# Reshaping an antibody against a bacterial EthD domain protein

The starting design is an antibody Fv that sits on a largely helical, acidic patch of a bacterial EthD domain-containing protein. Every structure and binding verdict here is computed, with no experiment behind it.

Target: MIKVFGYLKRKPGLSAQEFADYYESNHVPLVLSKAFTPTVYKRNYLQRGDAFNVEGDEIGFDCMTELVFADRDELLAWLSSLGGDEIARDEENFIDRAATRAYVVDERTTAG

Starting design: VH: EVTLKESGPALVKPTQTLTLTCTFSGFPDLKSARYLGWIRQPPGKALEWLANIEWDDNIIYNPSLKNRLTISKDTSKNQVVLTMTNMDPVDTATYYCARVISNIITVWGQGTMVTVSS VL: DIQMTQSPSSLSASVGDRVTITCLASEDIDKFLAWYQQKPGKAPKLLIYAADGLRSGVPSRFSGSGSGTDYTLTISSLQPEDFATYYCQQLYEPPLTFGGGTKVEIK

Predicted starting complex, target first:
């Protein structure tokens, strides 16, 4: 299993709601029309201002997209399916692409 | 790790049907065990794509060969079988089984040489 | 059908040389292109996916570039183990055609 986090900043001029609505209603269906569904494909939108947040300086993203694949070969194939111009153009509708970051992570879990 | 091994006859006579078996193992989960394809390479020549099984179990064939190719699976034996009818000397090639995800060939088998002659 | 014209068909180079191999697609393939390396008597192996994505474990001296119809594989400093035949393959639409290959030989 391989886990990846994508950190997406919304396009300047969009509200957080507009960003989330576009991602869920337009971009996710487009992605899944071009590529297989990962083992996990979750969008985690920050609930800014929540009383339990520890917020100080401006945070550099609005959504943490969580992906899990069976292995690295599935990840590379998924990325390849999304490398065309149509995906890139759609990202420009709601994402600040220059601010996007993505990381493969080493997940450590405490058993419950 | 994914392991793929081709098996079948080394020699086939013209007009006969070729049957090649790909035995696979080491897939990370059961869903991944269906992302397979076939490629061939005539001696000293370029690679030629034959067929892929897609993530939705659809099979896509090379249009120039689709009337001659059939893929079937035997999940009880971890095998995929390629059948190619009406063999001709021009079909002499090394045949490769492969792991193919979204058309990308990520793992190749060692290949099996098939000669078509009288 | 999309034809892939790979050039040169062969080249001679010395260890340490920069090597460039090109593939020209007969129509726009939108970066749906892979590069494979094949050593004599062996199966090919994947080097590059999505025109410029380096597969994990492939040395960083290999790089891919291009868009539209024009694509390039570059080996920045040729090593003894890099003498092989290289193939591109378009992944845009069936039939998933390969280039004719480029044989890289020692000078």
């Amino acid at each position: 299993m391989i886990k990846v986090f994508g950190y997406l900043k919304r396009k300047p001029g969009l509200s957080a709601q507009e960003f989330a609505d576009y991602y869920e209603s337009n971009h996710v269906p487009l992605v899944l029309s071009k590529a297989f569904t990962p083992t996990v494909y979750k969008r985690n939108y920050l609930q800014r201002g929540d009383a339990f947040n520890v917020e100080g300086d401006e945070i550099g993203f609005d959504c943490m997209t969580e992906l899990v694949f069976a292995d690295r070969d599935e990840l590379l194939a998924w990325l390849s399916s999304l490398g065309g111009d149509e995906i890139a153009r759609d990202e420009e509708n709601f994402i600040d692409r220059a601010a996007t970051r993505a990381y493969v992570v080493d997940e450590r879990t405490t058993a419950g | 790790e994914v392991t793929l091994k081709e098996s079948g006859p080394a020699l086939v006579k013209p007009t006969q049907t070729l049957t090649l078996t790909c035995t696979f193992s080491g897939f990370p989960d059961l869903k991944s065990a269906r992302y397979l394809g076939w490629i061939r390479q005539p001696p000293g020549k370029a690679l030629e794509w034959l067929a892929n099984i897609e993530w939705d179990d659809n099979i896509i064939y090379n249009p120039s060969l689709k009337n001659r190719l059939t893929i079937s699976k035997d999940t009880s034996k971890n095998q995929v079988v390629l059948t190619m009818t009406n063999m001709d000397p021009v079909d002499t090639a090394t045949y490769y089984c492969a792991r193919v995800i979204s058309n990308i060939i990520t793992v190749w088998g060692q290949g099996t040489m098939v000669t078509v002659s009288s | 059908d999309i034809q892939m014209t790979q050039s040169p068909s062969s080249l001679s180079a010395s260890v340490g040389d920069r090597v460039t191999i090109t593939c020209l697609a007969s129509e726009d393939i939108d970066k749906f292109l892979a590069w494979y390396q094949q050593k004599p008597g062996k199966a090919p192996k994947l080097l590059i996916y999505a025109a410029d994505g380096l597969r994990s474990g492939v040395p960083s001296r290999f790089s891919g570039s291009g868009s539209g119809t024009d694509y390039t594989l570059t080996i920045s400093s040729l090593q003894p183990e890099d003498f092989a035949t290289y193939y591109c393959q378009q992944l845009y639409e069936p039939p998933l055609t390969f280039g004719g290959g480029t044989k890289v030989e020692i000078k």

The prefixes H: and L: mark the binder's heavy and light chains, and target residues have none. Numbering is sequential along each chain.

H:Arg99 forms salt bridges with Asp71 and Asp73, and L:Arg55 also pairs with Asp73. H:Ile101 and H:Ile104 rest on the helix around Ala77, while the light chain covers Leu76, Ser80 and Ser81. Each step changes the best design so far, called the template.

## 1. H:R99H

H:Arg99 pairs with Asp71 and Asp73. Is the H:R99H variant a stronger binder?

No, it is predicted to be far weaker, with no reliable placement on the target. Histidine is shorter and mostly uncharged, so it probably cannot replace those salt bridges.

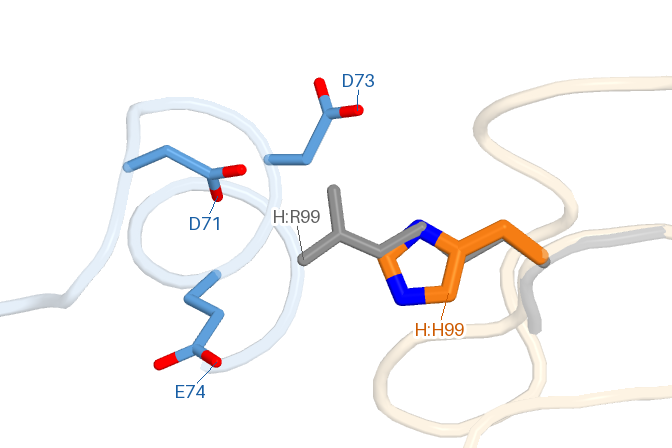
H:R99H laid onto the template's pose, with the old side chain gray, the new one orange, and the target's Asp71, Asp73 and Glu74 blue. These views use one predicted model apiece and draw its polar contacts as dashes; the text goes by what most predictions agree on, which may be fewer bonds.

## 2. H:W55I/H:R99H/L:D30H

H:Trp55 touches Phe36, H:Arg99 holds its two aspartates, and L:Asp30 lies near the similarly charged Asp85. What does changing all three do?

It severely impairs predicted binding, and no clear binding mode emerges. Any relief of repulsion near Asp85 apparently fails to offset losing the arginine.

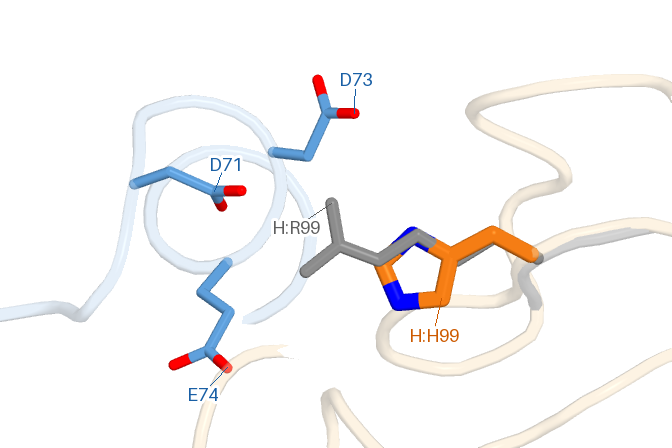
H:R99H laid onto the template's pose beside Asp71, Asp73 and Glu74.

## 3. L:P95T

L:Pro95, in the third light-chain loop, has no lasting target contact. With threonine there, is binding stronger or weaker?

Stronger, by prediction, and this becomes the template. The threonine makes no steady contact either, while H:Pro28 loses Asp71 and H:Ser32 loses its hydrogen bond to Glu74. The contacts do not explain the gain.

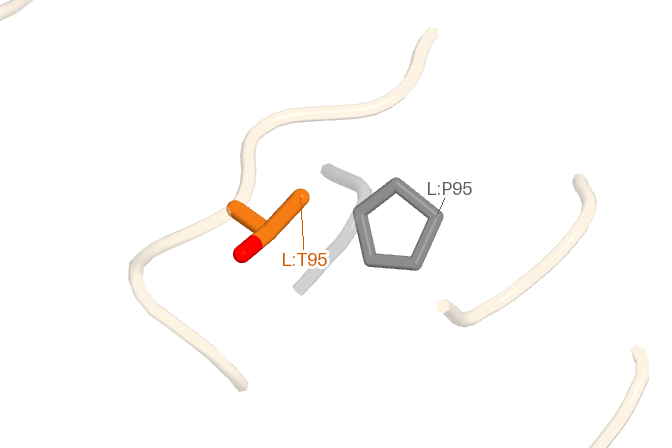
L:P95T, with no target residue close enough to draw.

## 4. H:D29K/H:I104E/H:T106R

H:Asp29 grazes Met1, H:Ile104 rests on Leu76 and Ala77, and H:Thr106 hydrogen-bonds to Asp73. How should these changes affect complex formation?

It is predicted to be strongly disfavoured, and the binder's position becomes uncertain. Glutamate probably suits the nonpolar patch poorly, and arginine may crowd Asp73, but the effects cannot be separated.

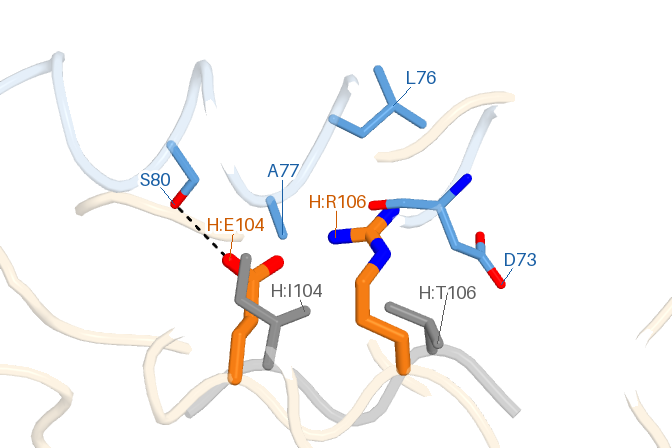
H:T106R and H:I104E with Asp73, Leu76, Ala77 and Ser80.

## 5. H:R34H/L:F32Y

H:Arg34 has no regular partner on the target, and L:Phe32 lies against Ser81 and Gly84. Is this pair of first-loop changes beneficial, detrimental or neutral?

Beneficial in the model, and both carry forward. H:His34 touches Phe36 and hydrogen-bonds to Glu74, while L:Tyr32 bonds to the Ser81 backbone. Elsewhere, L:Tyr49 gains Leu79 and H:Ile104 loses Ala77. Either new ring may help by combining packing with a hydrogen bond.

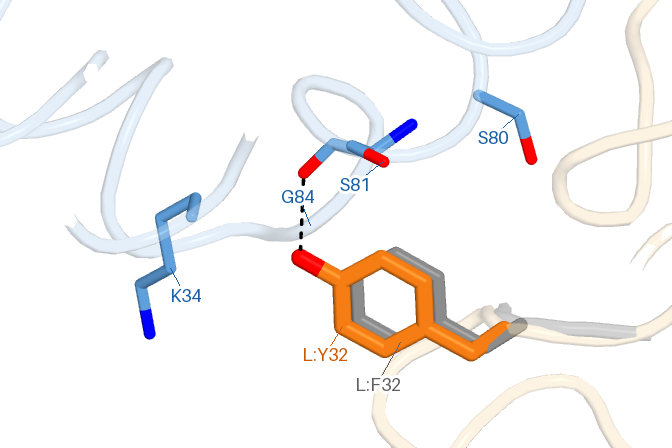
L:F32Y with Lys34, Ser80, Ser81 and Gly84.

## 6. L:Y32R/L:Y49F

L:Tyr32 bonds to Ser81, and the framework residue L:Tyr49 covers Leu76, Leu79 and Ser80. True or false: this variant binds less well than the template?

True, its predicted binding is weaker. L:Arg32 keeps the backbone bond but brings positive charge near the target's Lys34, and L:Phe49 loses Leu79. Repulsion, reduced packing or both could be responsible.

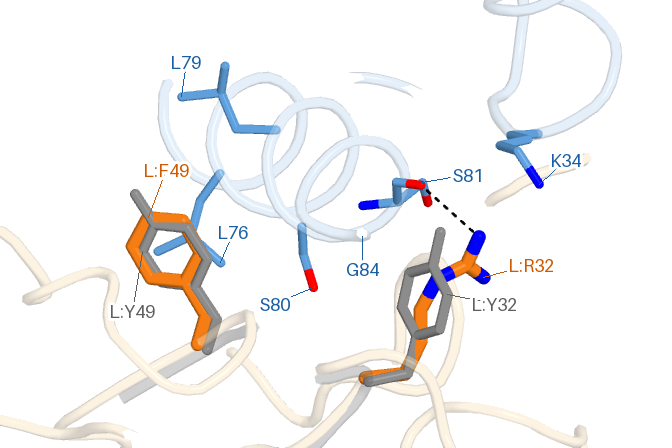
L:Y49F and L:Y32R with Lys34, Leu76, Leu79 and Ser81.

## 7. L:P94S

L:Pro94 makes no persistent contact with the target. Is the serine variant a stronger binder?

No, it is predicted to bind about as well, so the template stays. Serine also finds no steady partner, which may explain the similar result, although H:Ile104 regains Ala77.

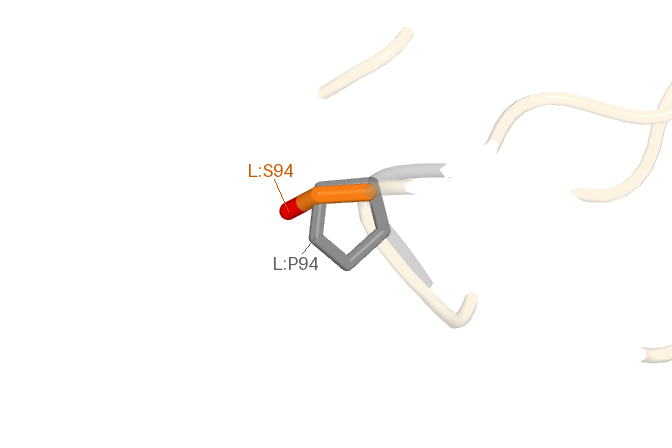
L:P94S, with no target residue near enough to show.

## 8. H:R99H

In the current template, H:Arg99 still bridges Asp71 and Asp73. What does histidine do in this setting?

It impairs modelled binding. Both salt bridges disappear, along with the H:Thr106 bond to Asp73 and the H:Pro28 contact with Ala70. L:Tyr32 picks up Gly84, apparently too little to compensate.

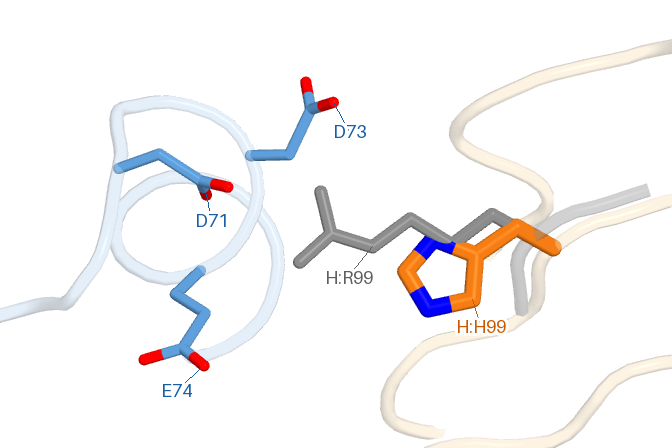
H:R99H with Asp71, Asp73 and Glu74.

## 9. H:R99Y/L:A50V

H:Arg99 engages the aspartate pair, and L:Ala50 sits against Ser80. Do tyrosine and valine make binding stronger or weaker?

Far weaker, the prediction says, with no dependable docking. Tyrosine's lack of positive charge is a likely cause, and the valine's own effect is unknown.

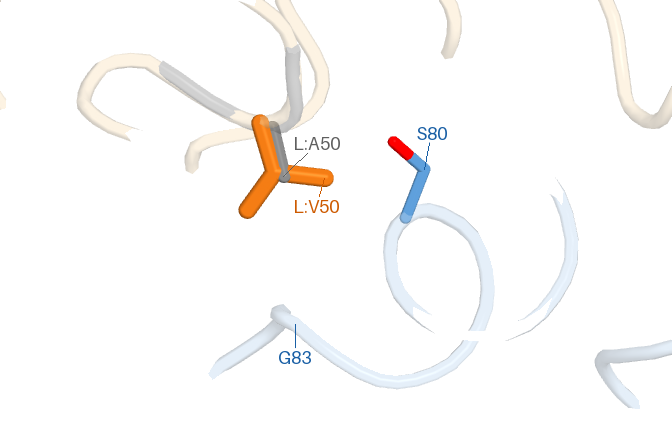
L:A50V with Ser80 and Gly83.

## 10. H:I101M/L:K31R/L:R55Y

H:Ile101 touches Phe36, Asp73, Glu74 and Ala77. L:Lys31 pairs with Asp85, and L:Arg55 with Asp73. What happens to complex formation when all three change?

It is predicted to be heavily disfavoured. H:Met101 keeps only Glu74, and L:Tyr55 trades a salt bridge for a hydrogen bond. L:Arg31 retains Asp85 and adds a bond to the Gly83 backbone, but the lost packing and charge pairing probably outweigh such gains.

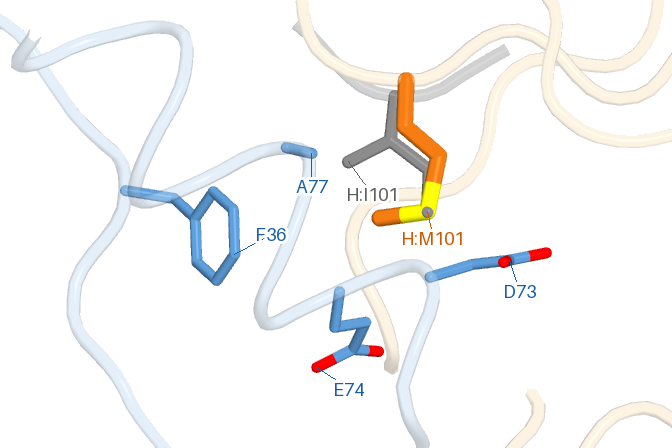
H:I101M with Phe36, Asp73, Glu74 and Ala77.

## 11. H:P28S/H:R99E

H:Pro28 leans on Ala70, near the aspartates held by H:Arg99. Are these changes beneficial, detrimental or neutral?

Highly detrimental to predicted binding. H:Ser28 only brushes Ala70, H:Glu99 puts negative charge beside Asp73, and H:Thr106 loses its hydrogen bond. Turning attraction into repulsion is the likeliest cause.

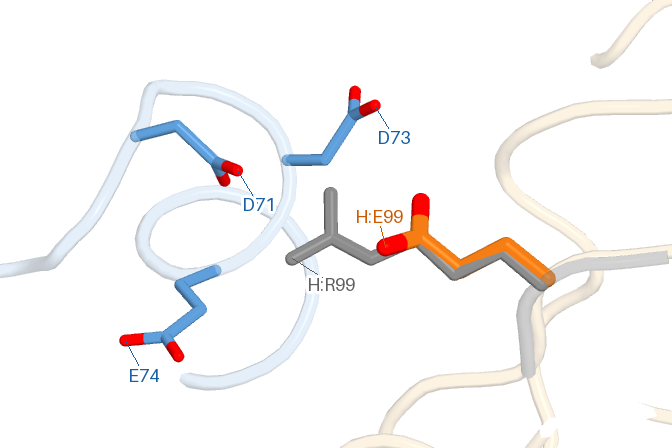
H:R99E with Asp71, Asp73 and Glu74.

## 12. H:P28L/H:S102G/H:T106V

H:Pro28 touches Ala70, while H:Ser102 and H:Thr106 hydrogen-bond to Ser81 and Asp73 respectively. True or false: replacing them weakens binding?

False; predicted binding improves, and all three changes enter the template. H:Leu28 has no stable contact, H:Gly102 skims Ser81, and H:Val106 rests on Asp73 without a hydrogen bond. L:Tyr32 gains Gly84, and H:Ile101 loses Asp73. These shifts, mostly losses, do not account for the improvement.

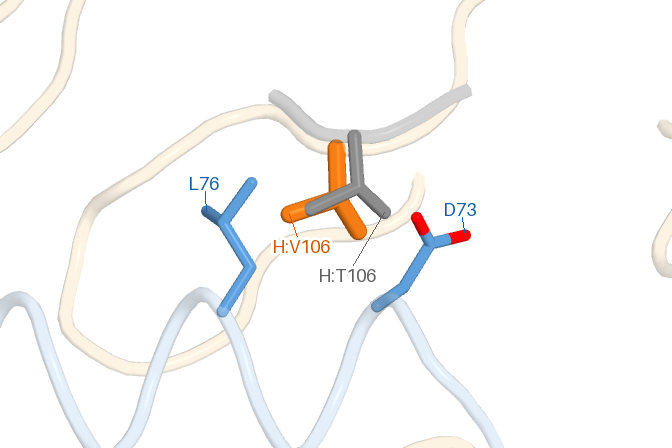
H:T106V with Asp73 and Leu76.

## 13. H:R99K

H:Arg99 reaches both Asp71 and Asp73, and lysine carries the same charge. Is this variant a stronger binder?

No, it is predicted to be much weaker. Lysine pairs only with Asp71, while Glu74 gains both a salt bridge to H:Lys31 and an acidic neighbour in H:Asp29. Arginine's broad, forked tip seems necessary to span both aspartates.

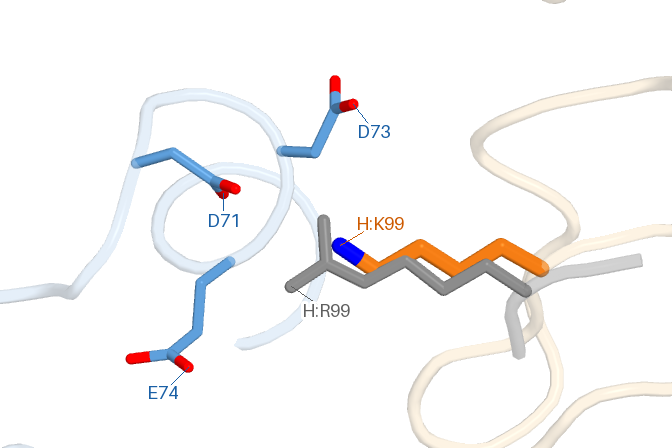
H:R99K with Asp71, Asp73 and Glu74.

## 14. H:H34R/H:I101R/H:V106Y

H:His34 and H:Ile101 both touch Phe36 and Glu74, and H:Val106 meets Asp73. What do these larger side chains do?

They sharply impair computed binding, leaving no trustworthy pose. Their bulk may crowd the interface, even though positive charge might seem to suit an acidic patch.

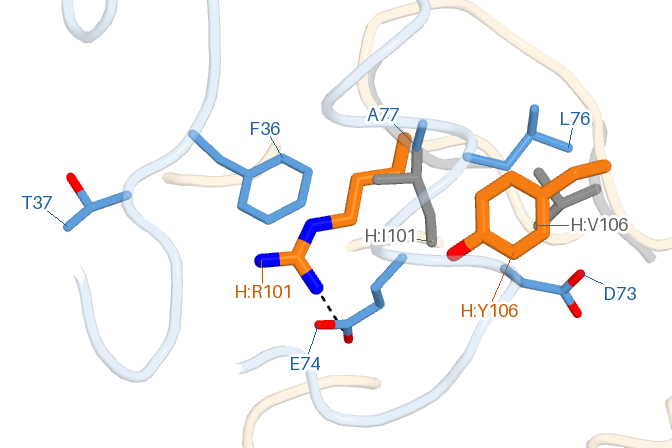
H:I101R and H:V106Y with Phe36, Asp73, Glu74, Leu76 and Ala77.

## 15. H:V106T/L:E93S

H:Val106 lies against Asp73, while L:Glu93 has no consistent target contact. Is the variant's binding stronger or weaker?

Weaker in the prediction. Threonine restores the hydrogen bond to Asp73 and the nearby isoleucines gain packing, but H:His34 loses Phe36 and Glu74. That loss may explain the decline, though either change could cause it.

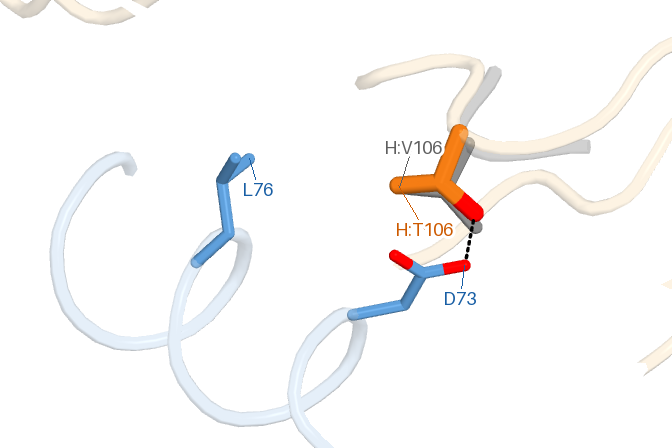
H:V106T with Asp73 and Leu76.

## 16. H:R99E

Glutamate replaces H:Arg99, the partner of Asp71 and Asp73, this time alone. How should complex formation respond?

It is predicted to be strongly disfavoured, with no convincing arrangement of the complex. An acid facing two aspartates is probably repelled.

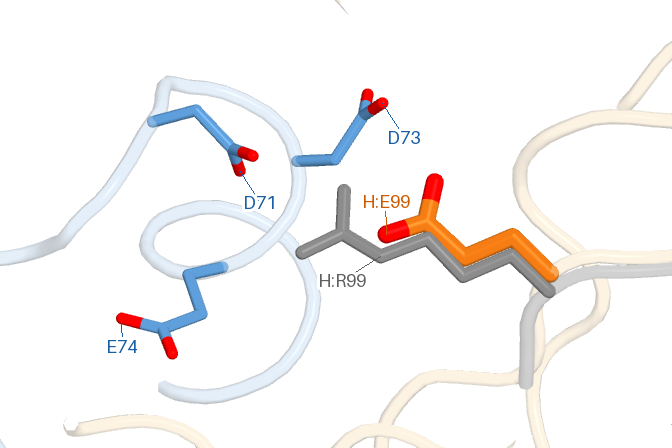
H:R99E laid onto the template's pose beside Asp71, Asp73 and Glu74.

## 17. L:K31Q/L:Y32S/L:Y49H

L:Lys31 pairs with Asp85, L:Tyr32 holds Ser81 and Gly84, and L:Tyr49 covers Leu76 and Ser80. Are these changes beneficial, detrimental or neutral?

Very detrimental in the model. L:His49 keeps its contacts, but L:Gln31 lacks the salt bridge, L:Ser32 disengages, and H:His34 loses its packing. A looser hold on the stretch from Ser81 to Asp85 probably contributes.

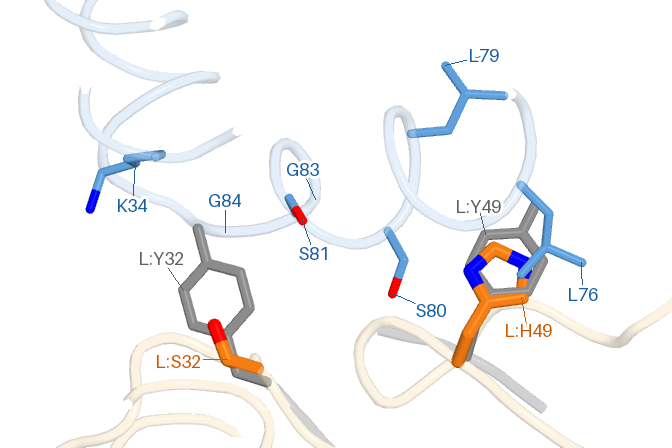
L:Y49H and L:Y32S with Leu76, Ser80, Ser81 and Gly84.

## What this target wants

The best design comes from step 12 and is predicted to bind far better than the start. It carries H:P28L/H:R34H/H:S102G/H:T106V and L:F32Y/L:P95T.

Final design: VH: EVTLKESGPALVKPTQTLTLTCTFSGFLDLKSAHYLGWIRQPPGKALEWLANIEWDDNIIYNPSLKNRLTISKDTSKNQVVLTMTNMDPVDTATYYCARVIGNIIVVWGQGTMVTVSS VL: DIQMTQSPSSLSASVGDRVTITCLASEDIDKYLAWYQQKPGKAPKLLIYAADGLRSGVPSRFSGSGSGTDYTLTISSLQPEDFATYYCQQLYEPTLTFGGGTKVEIK

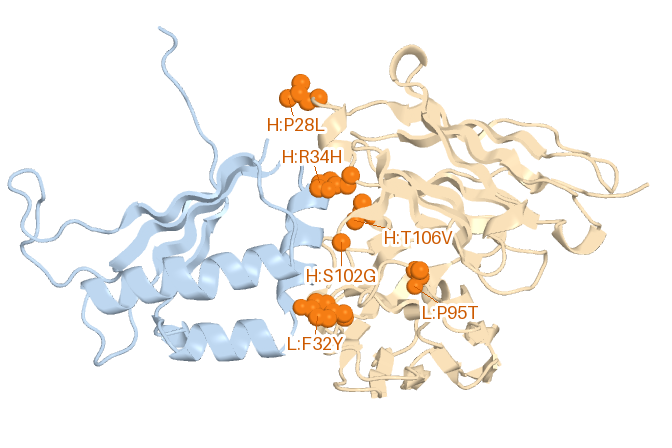
The whole final complex, with the target pale blue, the binder pale orange and side chains that differ from the start as orange spheres.

Above all, the predictions favour H:Arg99 spanning Asp71 and Asp73. Histidine, glutamate and even lysine each fare worse as single changes. L:Arg55 and L:Lys31 supply further salt bridges, to Asp73 and Asp85.

The evidence for the remaining contacts comes from grouped changes and is less certain. It favours compact, branched hydrophobic side chains at H:Ile101 and H:Val106, and rings that can hydrogen-bond at H:His34 and L:Tyr32, with L:Tyr49 lying across Leu76 and Ser80. L:Thr95 helps on its own without steady contact, for reasons that remain unclear.

The predictions argue against acids facing the aspartate pair or the Leu76 patch, bulky replacements at H:101 and H:106, and positive charge at L:32 beside the target's Lys34. Although this surface is acidic, positive charge appears to help only where the side chain also fits.